# Varying a minibinder against glutathione peroxidase

The target is glutathione peroxidase from Rhabditomorpha.

Target sequence: MGGKVGKESNNDDDAMSAHKTIYDFTVKDADGKEVSLSKYKGQVVIVVNVASKCGFTNNHYTELKKLQDKYYDQGLRIAAFPCNQFGGQEPSCEVDIMKFVKETFDYEPDLYAKIDVNGANADPFWTFLKTERGGTLIDAIKWNFTKFLVSRKGHVMKRFAPTTSPMSMTADIEALLEESP

Starting binder: EEISPELEREVRRRFNRIVQRVKESGSFDVEEILRRMQQIDEFMVRRGLSGERALEIVMELFDELERRLREFLQ

The predicted pose of the binder on its target:
Amino acid sequence: MGGKVGKESNNDDDAMSAHKTIYDFTVKDADGKEVSLSKYKGQVVIVVNVASKCGFTNNHYTELKKLQDKYYDQGLRIAAFPCNQFGGQEPSCEVDIMKFVKETFDYEPDLYAKIDVNGANADPFWTFLKTERGGTLIDAIKWNFTKFLVSRKGHVMKRFAPTTSPMSMTADIEALLEESP
Amino acid sequence: EEISPELEREVRRRFNRIVQRVKESGSFDVEEILRRMQQIDEFMVRRGLSGERALEIVMELFDELERRLREFLQ
């Protein structure tokens, strides 16, 4: 008779959520193609929900570009997810969003398909992010430009409010970049 | 950019109604809270505050809401 092993799961992830790293998720890129987030293995990632018509848009894209320019060769990547849930401030299609960012800020982040981040139709990846780094009474994404910092091993390390500038994240980014892949 | 005392009082009144509704219901509907915060943001912008400043205030109100709800749940 086979021994019972149900209580000692060989799923090494039981101490964590059902998905322990971002690498367990597949999302759609700006062209609608499925992309596994395991493409980021070994890299530090900033995951951010973005909008083109928000009061924080200009300073965020300007500073995210600065971070990308400074740390790209060291392994930093920036994954931007357009979201229209906050004041309807991202109404355009993904092609026009990328054109806007490229022309206005001379910047090309990894742009993904527009998604919901809250509610019944929230993208499963964003539900995972909130579960990993909620930690507050209201875990929902509160506005455009909420940022999550992800380690070289795909673990969600920290969540940053929309009012936290990207350049203020530099010490946290450098600490993660110093870790071995 | 400074918010006028009059506008600040009106914003505070609207915020306090959110807090009171949550306390009376004994729970909170996150989507309703988000919607009401968006209405407060729009209200400030209609009254002439910059979008950036209005949003800064809304984020402070979210922080305050969490503090007050945490105290209530103790």

All structures and binding effects described here come from computation, not laboratory measurement.

## 1. E66S

With E66S installed, the binder is predicted to be far inferior to the starting design. E66, on binder helix 3, lies against the target's T136–I138 loop, hydrogen-bonding to T136 and the I138 backbone and forming a salt bridge with K142. Serine is short and uncharged, so it probably cannot replace that network, and the variant has no reliable docked position.

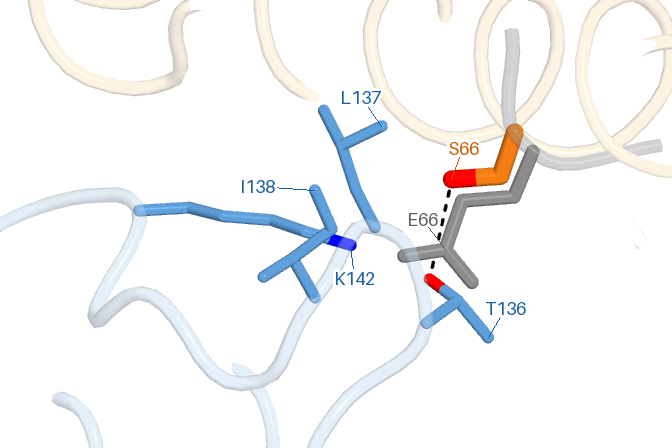
E66S beside target T136, L137, I138 and K142, with the old side chain gray, the new one orange and target residues blue. Each close-up shows one of several predicted models, with close polar atoms joined by dashes; the text follows the consensus of the predictions, so the two can differ.

## 2. L69T

L69T likely makes a poorer binder than the starting design. L69, a turn further along helix 3, rests against target L137. The smaller, more polar threonine may cover that leucine less well, though the modelled complex is too uncertain to show it.

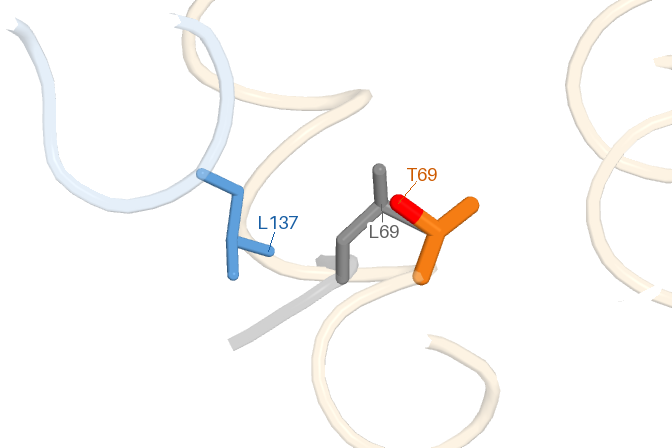
L69T near target L137.

## 3. L69R

The L69R variant is also expected to lose affinity. Arginine has the length threonine lacks, but brings a charge toward target L137, and again no dependable complex emerges. Together, the two results suggest that this spot prefers a nonpolar side chain.

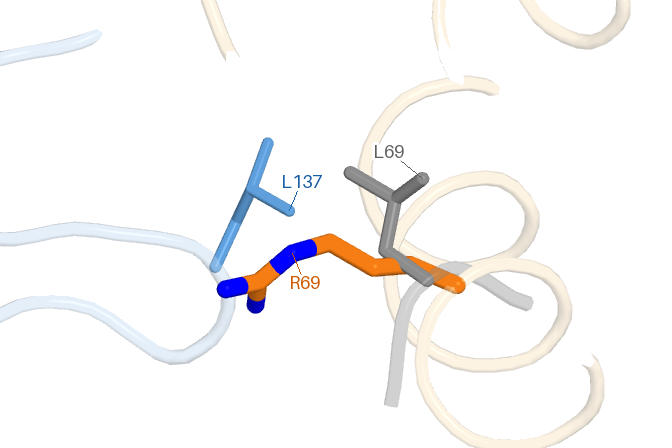
L69R near target L137.

## 4. D41H

Carrying D41H, the binder is predicted to bind more readily, and this variant becomes the current lead. Both aspartate and histidine at this helix 2 position lie against target W143, but an imidazole ring is plausibly a better neighbor for an indole than a carboxylate is. Elsewhere, binder L34 settles against target A140, while L69 eases away from L137.

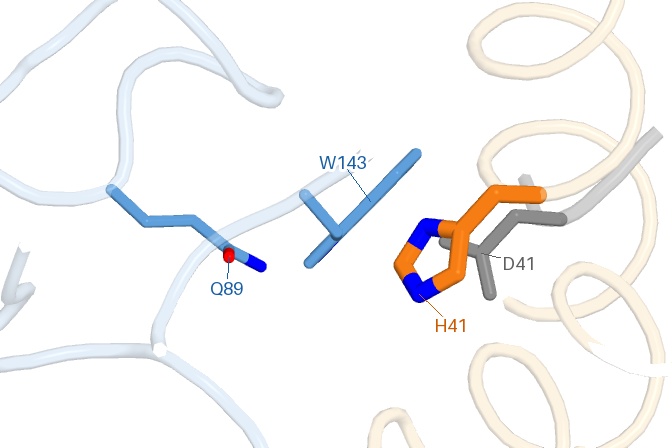
D41H with target Q89 and W143.

## 5. E31V

With E31V added, the binder should be about equivalent to the current lead, so the change is not kept. E31, on helix 2, hydrogen-bonds to the backbone of target G119, which valine only grazes. Binder E66 also loses its packing on I138 and its salt bridge to K142, while R70 gains a hydrogen bond to the target's G135 backbone and L73 meets L137. These shifts may roughly cancel.

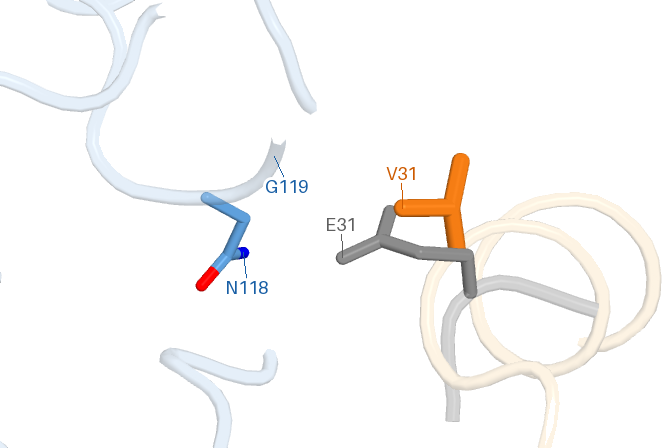
E31V beside target N118 and G119.

## 6. L55W and L69F

L55W and L69F together likely give a much poorer binder than the current lead. Binder L55, on helix 3, nestles against target F56 and W143, whereas L69 now only brushes L137 and I138. The variant cannot be placed with confidence. Crowding by tryptophan is plausible, but the two changes cannot be separated.

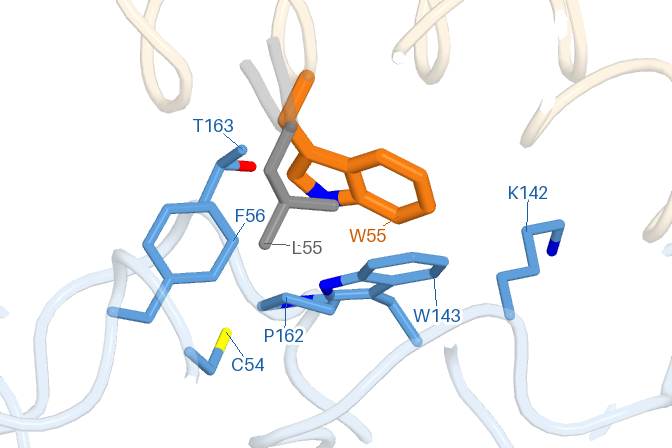
L55W among target C54, F56, K142, W143, P162 and T163.

## 7. F62L

The F62L variant is predicted to lose a great deal of affinity. F62, on helix 3, lies against target K142, the lysine that also pairs with binder E66. An aromatic face suits lysine's long aliphatic stem and might help hold it in place. Leucine keeps the hydrophobicity without the ring, and no convincing binding mode remains.

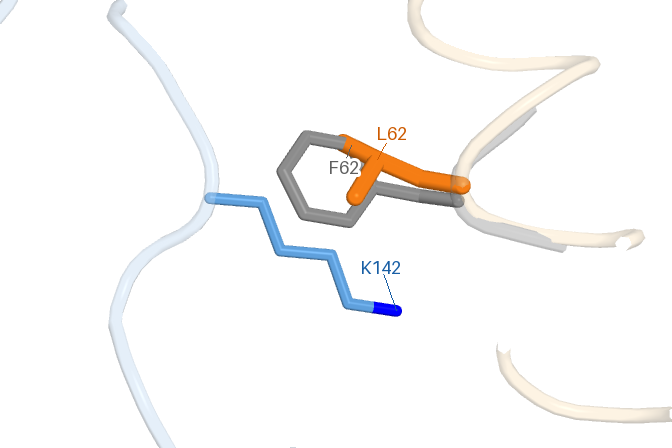
F62L next to target K142.

## 8. L55H

Given L55H alone, the binder is expected to engage the target far less readily, and its docking becomes uncertain. Histidine replaces the leucine lying against target F56 and W143. As may be true of tryptophan, a rigid ring could simply be the wrong shape for this space.

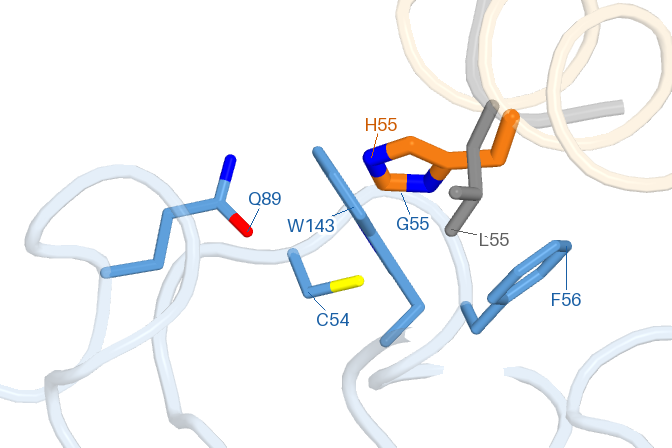
L55H among target C54, G55, F56, Q89 and W143.

## 9. L65W

With L65W in place, the binder is predicted to be inferior to the current lead. Leucine and tryptophan at this helix 3 position both contact target I138, and binder L69 even regains L137. The contacts do not explain the loss, though the indole may be awkwardly large here.

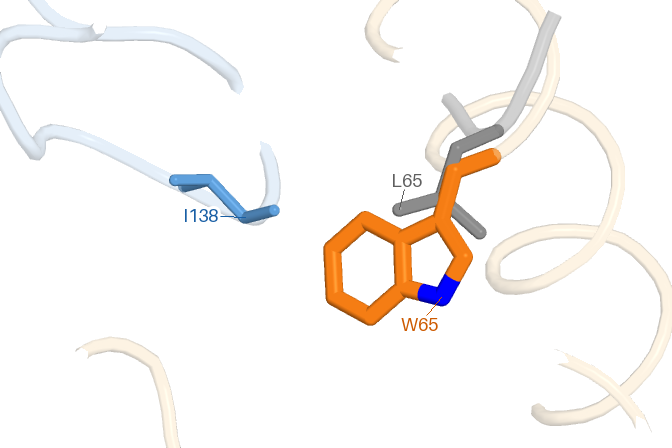
L65W against target I138.

## 10. E66L

E66L likely yields a far poorer binder. In the current lead, E66 hydrogen-bonds to target T136 and the backbone of L137 and I138, packs against I138 and pairs with K142. Leucine could offer packing but none of the polar interactions, and the model finds no secure fit. As with serine, the missing carboxylate is the probable cause.

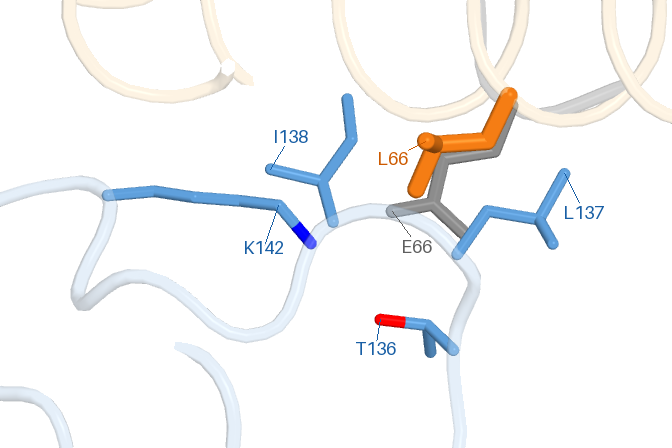
E66L, with the variant laid onto the earlier design's pose, beside target T136, L137, I138 and K142.

## 11. L65V

The L65V variant should roughly keep the affinity of the current lead, which stays unchanged. Valine hardly reaches target I138, where leucine makes real contact. That contact therefore seems to contribute little, and position 65 appears to tolerate shrinking better than enlargement.

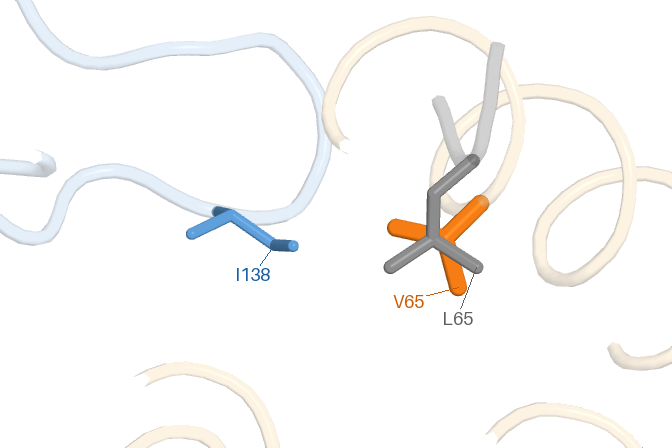
L65V near target I138.

## 12. E52K

Bearing E52K on top of D41H, the binder is predicted to bind more readily and becomes the current lead. On helix 3, E52 contacts target F56, while lysine lies along both G55 and F56. Its longer aliphatic stem may cover this patch better; no new salt bridge appears to account for the gain. Binder L69 returns to target L137, while E31 loses its bond to G119 and L34 loosens from A140.

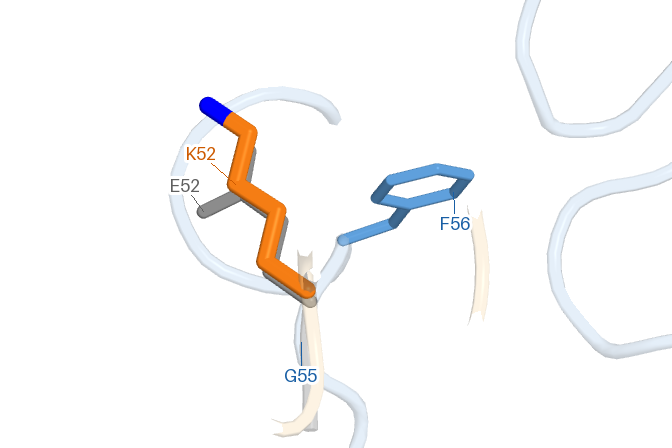
E52K alongside target G55 and F56.

## 13. F62I and E66D

With F62I and E66D installed, the binder is predicted to be far inferior, with no trustworthy bound arrangement. Both positions contact target K142. Isoleucine removes the ring, and aspartate keeps the charge but may be too short to bridge K142 and the T136–I138 loop. Since F62L alone was so costly, this pair cannot tell us whether aspartate would serve.

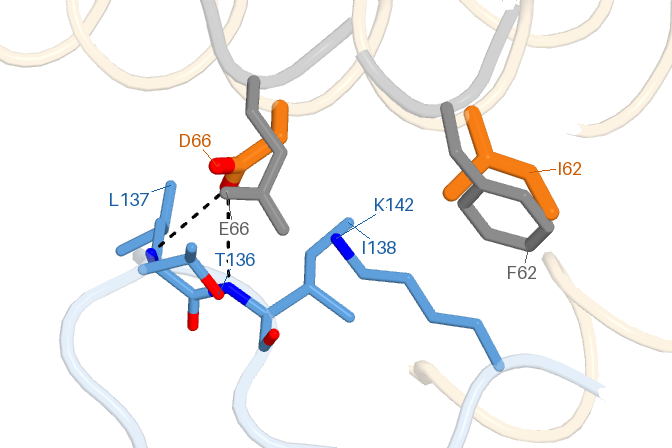
F62I and E66D with target T136, L137, I138 and K142.

## 14. L34N

L34N likely makes a much poorer binder than the current lead, and leaves the complex poorly defined. L34, on helix 2, only skims target N118, A140, I141 and K142, so its contacts alone do not explain so large a loss. Asparagine might bury an unsatisfied amide there, or destabilize the binder's helix.

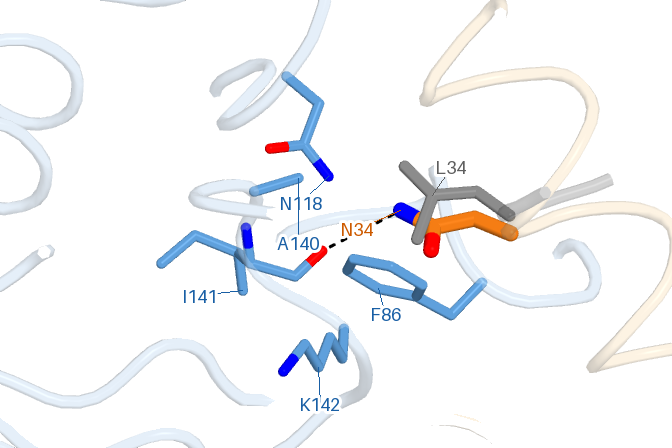
L34N among target F86, N118, A140, I141 and K142.

## 15. E2R

The E2R variant is expected to match the affinity of the current lead and is not carried forward. Position 2 sits in the binder's N-terminal loop, where neither side chain makes lasting contact with the target, consistent with the charge reversal mattering little.

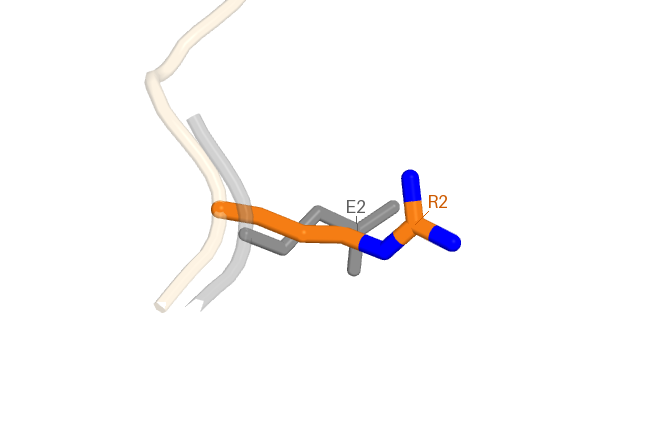
E2R, with no target residue close enough to draw.

## 16. F43E and L55D

With F43E and L55D, the binder is predicted to bind far more readily, and both changes enter the current lead. Position 43, on helix 2, has no persistent target contact before or after. Where L55 simply packed against target F56 and W143, aspartate keeps the F56 contact and hydrogen-bonds to Q89, W143 and the G55 backbone. A compact carboxylate seems to reach polar groups that leucine cannot use, without the bulk of histidine or tryptophan.

Around it, binder V58 meets target W143, Q38 bonds to the G87 backbone and L34 returns to A140, while K52 and E56 leave target F56. The contacts point toward L55D, but neither change was tested alone, so the gain belongs to the pair.

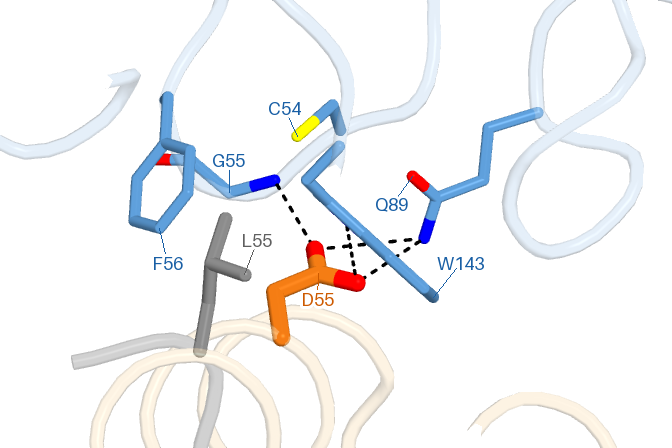
L55D among target C54, G55, F56, Q89 and W143.

## The final design

The best design overall carries D41H, F43E, E52K and L55D. It is predicted to bind far better than the starting design, with a confidently modelled interface.

Final binder: EEISPELEREVRRRFNRIVQRVKESGSFDVEEILRRMQQIHEEMVRRGLSGKRADEIVMELFDELERRLREFLQ

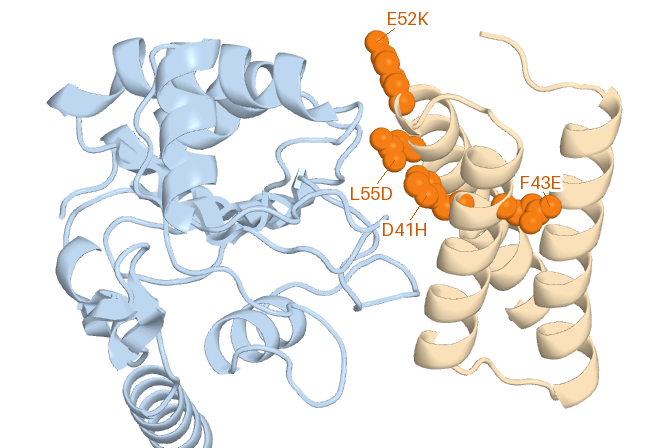
The whole final complex, with the target pale blue, the binder pale orange and side chains that differ from the start as orange spheres.

## What this target wants

The predictions favor a binder that surrounds target W143, here with Q38, H41, D55, V58 and M59. Histidine is preferred to aspartate at binder position 41, and lysine to glutamate at 52, beside target G55. At 55, they favor a small hydrogen-bond acceptor reaching target G55, Q89 and W143, at least in company with F43E. Binder M59, never varied, also covers target F56, P162 and T163.

Around target K142 and the T136–I138 loop, the predictions favor an aromatic ring at binder position 62 and glutamate at 66, which joins the lysine to the loop backbone. Leucine is preferred at 34, against target N118 and A140, and at 69, near L137, although F28 makes that contact in the final design. Binder positions 2 and 31 look tolerant, and 65 accepts valine.

The changes they disfavor are removing the ring at 62 or the carboxylate at 66, placing polar side chains at 34 or 69, and introducing histidine at 55 or tryptophan at 65. Tryptophan at 55 is suspect too, though it was only tried alongside L69F.